What is the target? It is a tetracycline repressor-like C-terminal domain from Pseudomonadota, and the sequence shown may be only one domain of its protein. In this family, the C-terminal domain commonly handles ligand binding and dimerization.

Target sequence: MNTGNTDMFEQAYLEQWLKTTRHYLFADRENLVDATETALLESKLESHGAQDRCISRARGSLLRLLKRTAMQDQNPLHELERAFYFQISFIARHPDIPKRLLGWLSQGGDGRIRRRIQVVIDNYESRLCRIIDQAKHQGLIRAEIEPHTAASFFVGIIQSLALRMNADLRQRERLLREAVEVFALYRAGVVSPSK

The binder is a 91-residue, three-helix minibinder.

Starting binder sequence: MKEKLEKLFDEALKVLDEAKLKIVGAKSPEEFKEALESFKKVRDDIDETTREADELIRKHDVSPALRLRFYEFLVIVEEFYFLADELERRA

Folding the sequences together gives this model.
Amino acid sequence: MNTGNTDMFEQAYLEQWLKTTRHYLFADRENLVDATETALLESKLESHGAQDRCISRARGSLLRLLKRTAMQDQNPLHELERAFYFQISFIARHPDIPKRLLGWLSQGGDGRIRRRIQVVIDNYESRLCRIIDQAKHQGLIRAEIEPHTAASFFVGIIQSLALRMNADLRQRERLLREAVEVFALYRAGVVSPSK
Amino acid sequence: MKEKLEKLFDEALKVLDEAKLKIVGAKSPEEFKEALESFKKVRDDIDETTREADELIRKHDVSPALRLRFYEFLVIVEEFYFLADELERRA
Repeated sequence: MNTGNTDMFEQAYLEQWLKTTRHYLFADRENLVDATETALLESKLESHGAQDRCISRARGSLLRLLKRTAMQDQNPLHELERAFYFQISFIARHPDIPKRLLGWLSQGGDGRIRRRIQVVIDNYESRLCRIIDQAKHQGLIRAEIEPHTAASFFVGIIQSLALRMNADLRQRERLLREAVEVFALYRAGVVSPSK
Repeated sequence: MKEKLEKLFDEALKVLDEAKLKIVGAKSPEEFKEALESFKKVRDDIDETTREADELIRKHDVSPALRLRFYEFLVIVEEFYFLADELERRA
């Protein structure tokens, strides 16, 4: 029958599938990350494929985060808190992703990659602006707070924590505890006073 | 309350790990499709657990440390959901 050529095609498909599955499912396992895999990932940093995958993973994470924060209740301060905690927890697990994105954004070079990253950041900030606007309309956040400024500051805090976590992975637990205090300060700076 | 939430997380992560192993262990396109279809049922169960945990956390004003453990759990779940969606697209 014609199974011989189909078997070879199916074996090539299975080998590619196993490589992809191993890369995505076990990337953060210490026993699966070795010098060869690290060198392969580094060699692909200049590849549009590797950069596009990193951007897509970051965008996918942000979109899923926003979906979960919006679906639980209608208090926009709770939404903002969920967004902060989810984002910090993601960064603690993958501190290299936001560092790579910021590095690619700050380098002159491939305008397509830079534009893609900027779209992801702009979309995230726009969603934060809407949450902050909702909180202002409900009287939860002070009326004089400019939403784009508050959203930009939120993102700046996240970026700062991301760089610090990537600089010393041994400090990850401390930085997570610190992030709780950092968000409390941010919240105190924007929340309306008790009546 | 801590014990109840940690049990919810541990049980969900065990089920998720079993689903990971089925997908990785698939030896044919047919087995791969079956593993992904099985995962859809697992996904529904984990989403229910996530909703239950979120309600408990909001209702009981749990510690910041326990709240962070919930968000770490959510990141693990969403990473796998992203991978599963990507693998399904490529199949």

What does the site look like? It is mostly helical, and it mixes two characters. One is greasy and aromatic: the target's W17, L18, L25, Y85, F86, F90 and V180. The other is charged, and mostly positive: the target's R57, R64, R68, R82 and R93, with E81 as an acidic exception. In the starting design, binder helix 3 supplies most of the contacts. L68, Y71, L74 and V75 cover the greasy surface, while the acids D47, D54, E78, E79 and D85 pair with target arginines.

How are the variants judged? The structures are modelled and the outcomes are computed from them; nothing here was measured in a laboratory. Each variant is compared with the reference, meaning the best design so far.

## F82→Y

Is F82→Y an upgrade over the reference for binding? The binder's F82 sits on helix 3 and packs on the target's R57.

Yes, it's a predicted upgrade, and Y82 is carried into the new reference. Y82 still packs on R57, so the listed contacts explain little. One possible reason is that tyrosine's hydroxyl is more at home than a bare ring in a polar, arginine-rich neighborhood.

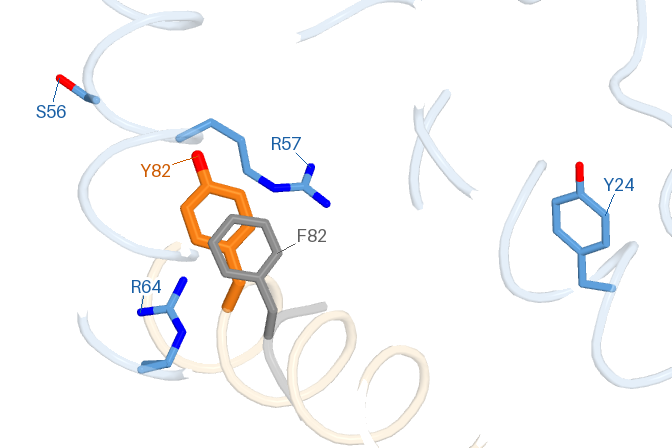
Close-up of F82→Y, with the old side chain gray, the new one orange and the target's Y24, S56, R57 and R64 blue. The close-ups each come from a single predicted structure, whose polar contacts are dashed; the text counts only contacts that most of the models share.

## R58→E/Y71→L/Y81→D

I only have budget for variants that improve binding. Does R58→E/Y71→L/Y81→D qualify? On binder helix 2, R58 packs on the target's H78, hydrogen-bonds to its backbone and forms a salt bridge with E81, though it also sits near the like-charged R82. On helix 3, Y71 packs on the target's R82, Y85 and F86, while Y81 only grazes R64 and R68.

It doesn't; predicted binding drops sharply, and the reference stays. The model can't place this complex with confidence, so there are no new contacts to read. A likely contributor is E58, which would set a negative charge near the target's E81. The three replacements came together, so the blame can't be divided.

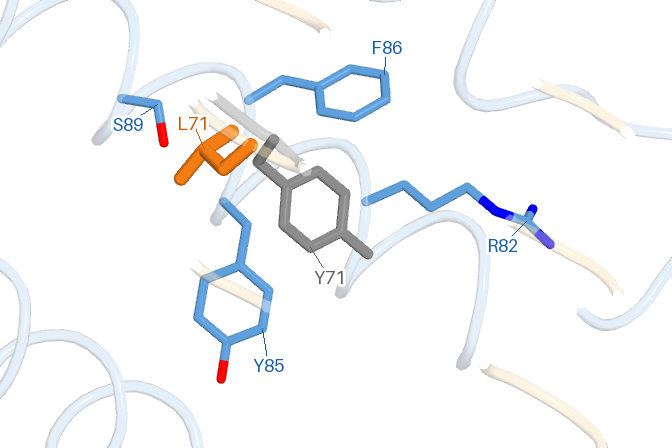
Close-up of Y71→L laid onto the earlier design's pose, with the target's R82, Y85, F86 and S89.

## R58→G/L68→S/L74→I

Real talk, is R58→G/L68→S/L74→I bad news for binding? R58 holds the target's H78 and E81, as before. On helix 3, the binder's L68 packs on the target's Y85, L176 and V180, and L74 packs on F86.

Yes, binding is predicted to suffer, and the reference stays. G58 and S68 make no steady contact with the target. I74 does well by itself, packing on R68, M71 and F86, but the pose shifts and the binder's D54 loses its salt bridge with the target's R82. Probably the small replacements at 58 and 68 leave too little side chain to hold the surface, though no variant separates them.

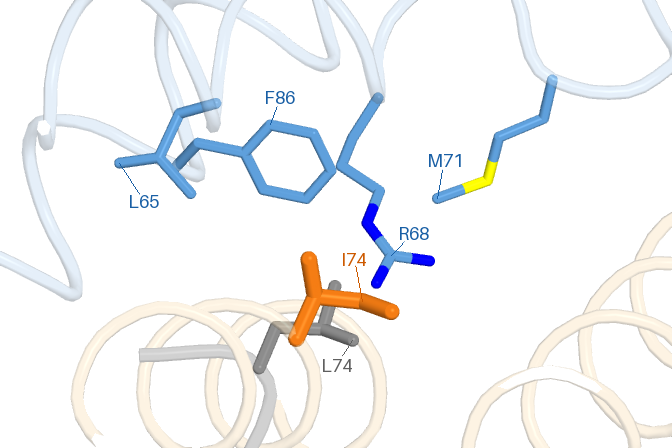
Close-up of L74→I, with the target's L65, R68, M71 and F86.

## R58→L/E79→I

Is R58→L/E79→I an upgrade over the reference for binding? R58 again pairs with the target's E81 and contacts H78. The binder's E79, on helix 3, packs on the target's R93 and H94 and forms a salt bridge with R93.

No, it's a downgrade, and a large one by prediction. The reference stays. The modelled pose is too uncertain to give contacts. The likely trouble is that two charged side chains become greasy ones among charged neighbors, but the pair was only tried together.

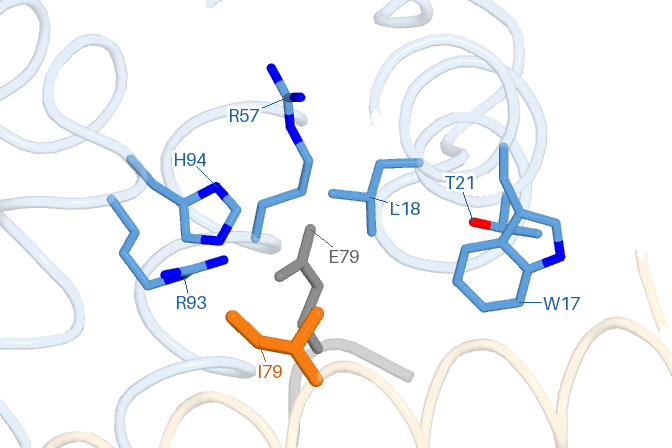
Close-up of E79→I, with the target's W17, L18, T21, R57, R93 and H94.

## E79→S

I only have budget for variants that improve binding. Does E79→S qualify? This replacement stands alone, at the binder position that packs on the target's R93 and H94 and bridges to R93.

It doesn't; predicted binding is about flat, and the reference stays. S79 gives up the salt bridge but hydrogen-bonds to H94. The pose shifts: the binder's R67 now packs on the target's E81, while D85 loses its salt bridge with R64. Serine is small and polar, so the contact it keeps with H94 may offset part of the lost charge pairing.

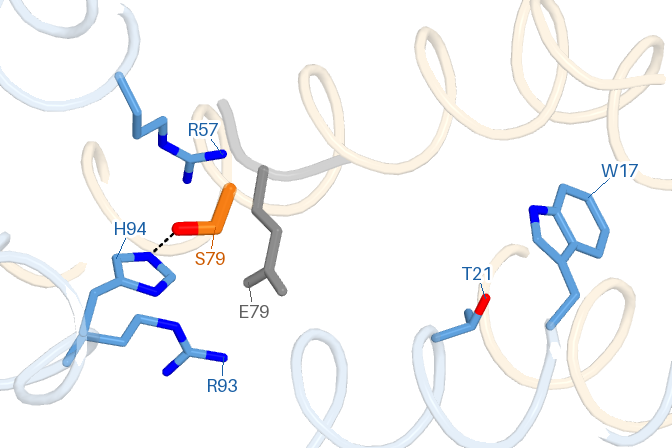
Close-up of E79→S, with the target's W17, T21, R57, R93 and H94.

## V24→I/L74→F/E79→K

Real talk, is V24→I/L74→F/E79→K bad news for binding? On binder helix 1, V24 packs on the target's R22. On helix 3, L74 packs on F86, and E79 pairs with R93.

Yes, predicted binding suffers badly, and the reference stays. No trustworthy pose emerges, so the new contacts are unknown. K79 is the natural suspect, because it would bring a positive charge to the target's R93, where an acid had been. The other two replacements can't be cleared.

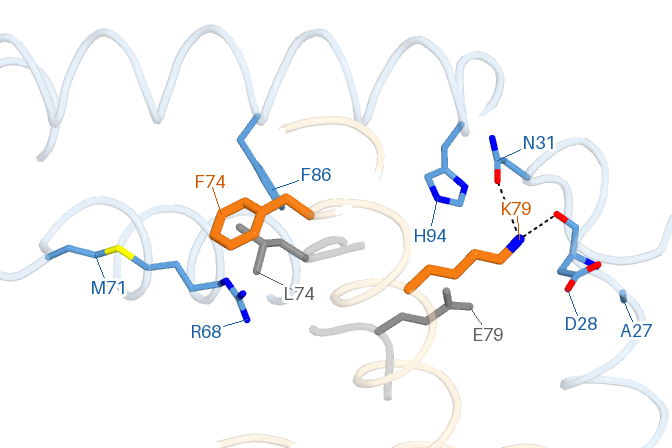
Close-up of L74→F and E79→K, with the target's A27, D28, N31, R68, M71, F86 and H94.

## R58→Y/E79→M

Is R58→Y/E79→M an upgrade over the reference for binding? R58 contacts the target's H78 and bridges to E81, and E79 bridges to R93 and packs on H94.

No, it's a predicted downgrade, and the reference stays. Y58 settles in well, packing on the target's H78, E81 and R82 and hydrogen-bonding to E81. M79 packs only on H94. Methionine can't pair with R93, which may hurt, but E79→S lost that bridge too and came out flat. The contacts therefore don't fully explain the result.

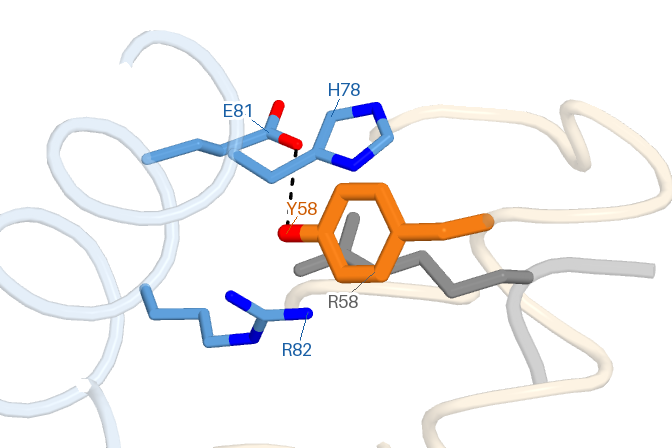
Close-up of R58→Y, with the target's H78, E81 and R82.

## R58→Q/E79→Y

I only have budget for variants that improve binding. Does R58→Q/E79→Y qualify? The same two binder residues change, starting from the same contacts: R58 with the target's H78 and E81, E79 with R93 and H94.

It doesn't; binding is predicted to go down, and the reference stays. Q58 still packs on and hydrogen-bonds to H78, while Y79 packs on the target's Y24 and H94. In the shifted pose, the binder's T50 loses its hydrogen bond to R68. Both new side chains are neutral, so the salt bridges to E81 and R93 disappear, a plausible cause that can't be assigned to either position.

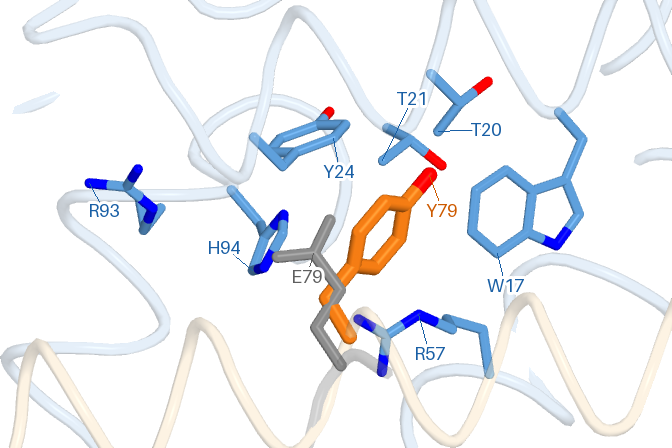
Close-up of E79→Y, with the target's W17, T20, T21, Y24, R57, R93 and H94.

## R67→K

Real talk, is R67→K bad news for binding? The binder's R67, on helix 3, forms a salt bridge with the target's E81 and packs on Y85.

No, good news: predicted binding rises, and K67 joins the reference. K67 keeps both contacts, as expected when one positive side chain replaces another. The binder's F80 also begins packing on the target's L25. Why lysine should beat arginine here isn't clear from the contacts.

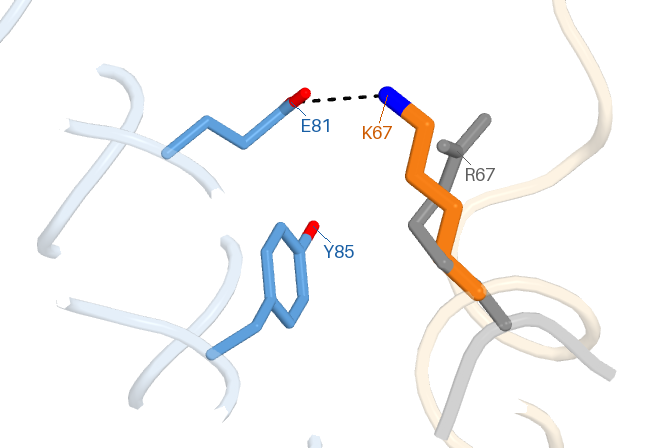
Close-up of R67→K, with the target's E81 and Y85.

## E78→P

Is E78→P an upgrade over the reference for binding? The binder's E78 lies within helix 3, forming salt bridges with the target's R57 and R64 and both packing on and hydrogen-bonding to S61.

No, it's a downgrade, with a large predicted loss. The reference stays. The model no longer finds a pose it trusts. Proline fits poorly inside a helix, so it probably disturbs the very segment that carries most of the interface, besides removing the acid.

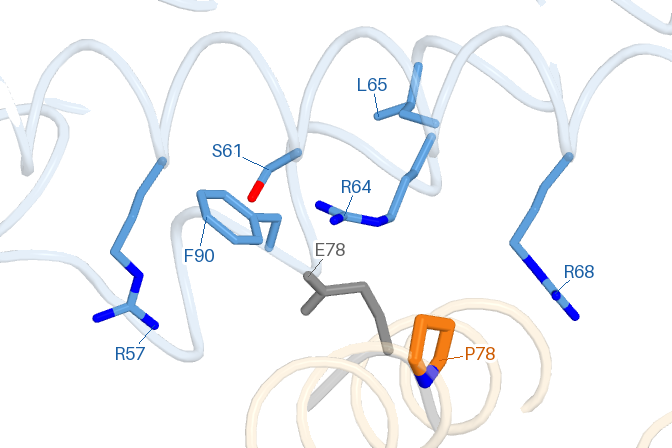
Close-up of E78→P, with the target's R57, S61, R64, L65, R68 and F90.

## D47→E/E78→G

I only have budget for variants that improve binding. Does D47→E/E78→G qualify? The binder's D47, on helix 2, makes only slight contact with the target's R68. E78 bridges to R57 and R64 and contacts S61.

It doesn't; binding is predicted to go down, and the reference stays. E47 gains a salt bridge with R68, but G78 has only a faint contact with S61. The pose shifts, and the binder's K20 and F80 both lose their packing on the target's L25. Glycine has no side chain to replace what E78 was doing, which probably outweighs the gain at 47, though the two were not tested apart.

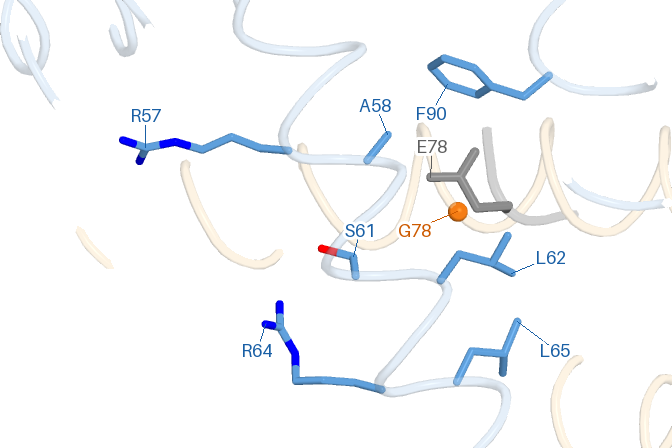
Close-up of E78→G, with the target's R57, A58, S61, L62, R64, L65 and F90.

## E78→Q/L87→I

Real talk, is E78→Q/L87→I bad news for binding? E78 has the salt bridges and S61 contacts just described, and the binder's L87, further along helix 3, packs on the target's W17.

No, it's neutral news: predicted binding is about the same, and the reference stays. Q78 hydrogen-bonds to the backbone of the target's G60 and packs on S61 and F86. I87 still packs on W17. Glutamine loses the charge but keeps length and polarity, which may be why the pair holds level.

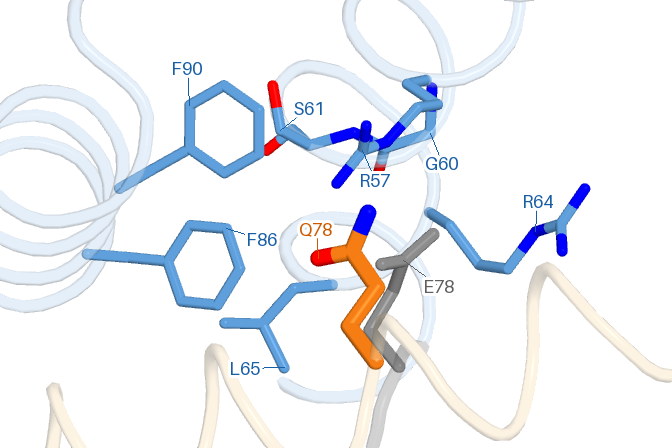
Close-up of E78→Q, with the target's R57, G60, S61, R64, L65, F86 and F90.

## D54→T

Is D54→T an upgrade over the reference for binding? The binder's D54, on helix 2, forms a salt bridge with the target's R82.

No, it's a downgrade, and the predicted loss is large. The reference stays. T54 has just a marginal contact with the target's Q72, and the binder's R58 no longer packs on H78. Threonine carries no charge to pair with R82, the likeliest reason. With only one replacement made, the loss traces to this position.

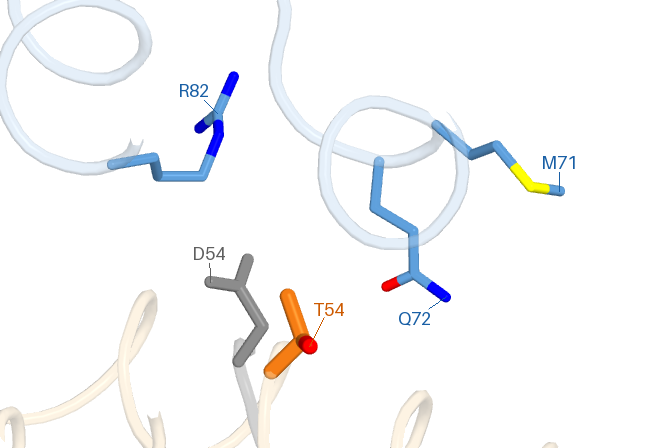
Close-up of D54→T, with the target's M71, Q72 and R82.

## V24→L/F32→R

I only have budget for variants that improve binding. Does V24→L/F32→R qualify? The binder's V24, on helix 1, packs on the target's R22 and F26. F32, on helix 2, packs on L14 and L18.

It qualifies; predicted binding goes up, and L24 and R32 join the reference. L24 now packs on the target's L18 and K19, and R32 forms a salt bridge with E15. The pose shifts, with some packing on L25 lost and the binder's E79 gaining a hydrogen bond to W17. The new charge pair with E15 may help, but the two replacements share the credit.

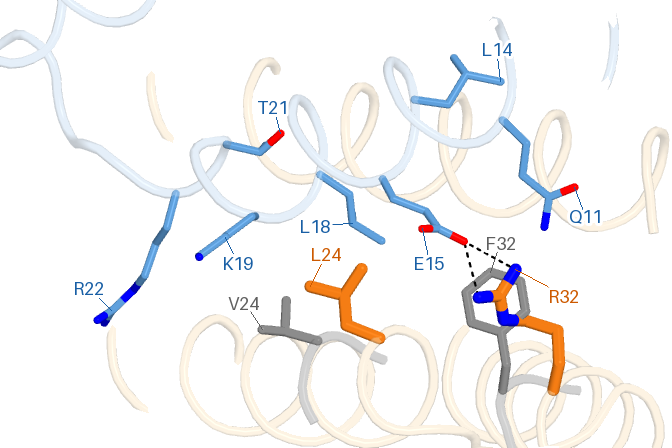
Close-up of V24→L and F32→R, with the target's Q11, L14, E15, L18, K19, T21 and R22.

## R58→Y/L83→V

Real talk, is R58→Y/L83→V bad news for binding? R58 packs on the target's H78 and bridges to E81, still close to the like-charged R82. The binder's L83, on helix 3, packs on W17 and L18.

No, good news: binding is predicted to rise, and Y58 and V83 are carried forward. Y58 packs on H78, E81 and R82 and hydrogen-bonds to E81, while V83 keeps only L18. Tyrosine also removes a positive charge from beside R82, which may help. Y58 made the same contacts in the losing pair with M79, so its value seems to depend on its company.

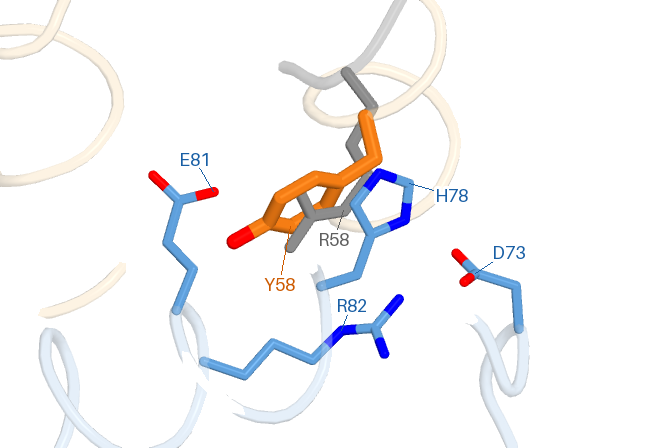
Close-up of R58→Y, with the target's D73, H78, E81 and R82.

## L87→V

Is L87→V an upgrade over the reference for binding? In the current pose, the binder's L87 has only a light touch on the target's L14 and L18.

No, it's a sideways move by prediction, and the reference stays. V87 makes no steady contact. There was little here to lose, which probably explains the flat result.

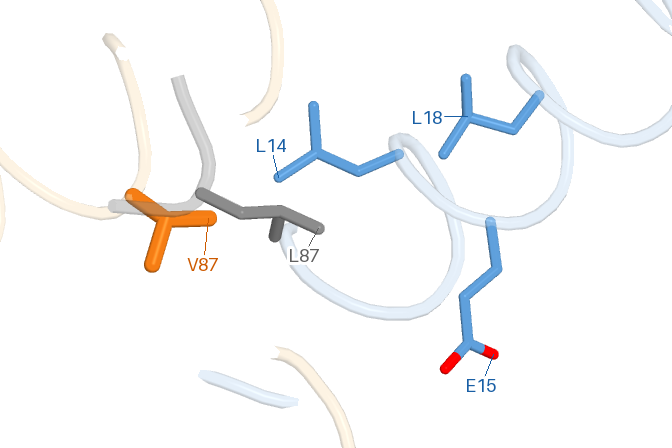
Close-up of L87→V, with the target's L14, E15 and L18.

## Y71→A/L74→V/E79→D

I only have budget for variants that improve binding. Does Y71→A/L74→V/E79→D qualify? All three sit on binder helix 3. Y71 packs on the target's R82, Y85 and F86; L74 packs on R68 and F86; E79 bridges to R93 and contacts W17.

It qualifies; predicted binding goes up, and all three replacements are carried forward. A71 keeps Y85 and F86, and V74 keeps R68 and F86. D79 bridges to both R57 and R93 and hydrogen-bonds to H94. Keeping an acid among these arginines is a likely help, but nothing separates the three.

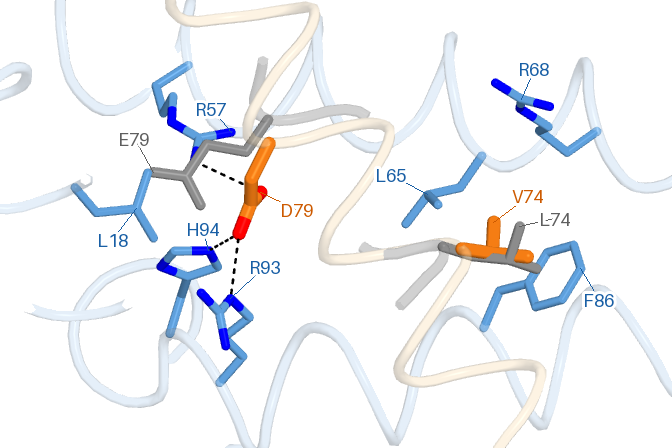
Close-up of L74→V and E79→D, with the target's L18, R57, L65, R68, F86, R93 and H94.

## Where does this leave the design?

This last reference is the overall best, predicted to be far better than the starting design. It carries L24, R32, Y58, K67, A71, V74, D79, Y82 and V83.

Final binder sequence: MKEKLEKLFDEALKVLDEAKLKILGAKSPEERKEALESFKKVRDDIDETTREADELIYKHDVSPALKLRFAEFVVIVEDFYYVADELERRA

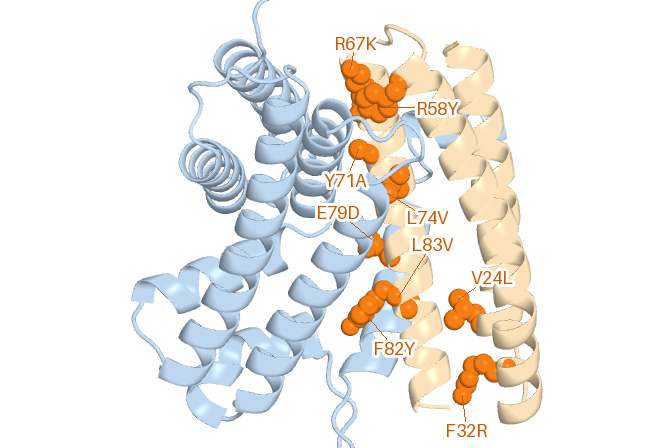
The whole final complex, target pale blue and binder pale orange, with side chains that differ from the start as orange spheres.

## What does this target want from a binder?

The predictions favor acids facing the target's arginines. D54, opposite R82, has the clearest support, since replacing it alone is predicted to be very costly. At 79, aspartate appears in a winning combination and serine alone is neutral, while isoleucine, methionine, tyrosine and lysine appear only in losing ones. At 78, a long polar side chain seems to serve: glutamate works, glutamine holds level in a pair, glycine sits in a losing pair, and proline alone is very damaging.

Near the target's E81, they favor a positive side chain at 67, with lysine preferred over arginine. At 58, tyrosine can replace arginine, though it wins in one pair and loses in another. The glutamate, glycine, leucine and glutamine variants there all lose, always alongside other replacements.

Against Y85, F86 and V180, the interface uses greasy side chains at 68, 71, 74 and 75. Small ones can suffice at 71 and 74, given the winning alanine and valine, but serine at 68 appears in a losing variant. Tyrosine suits 82, beside R57. Position 87 tolerates change and offers little to gain.

What should a designer avoid? Proline within helix 3, the loss of D54's charge and, more tentatively, greasy or positive side chains at 79.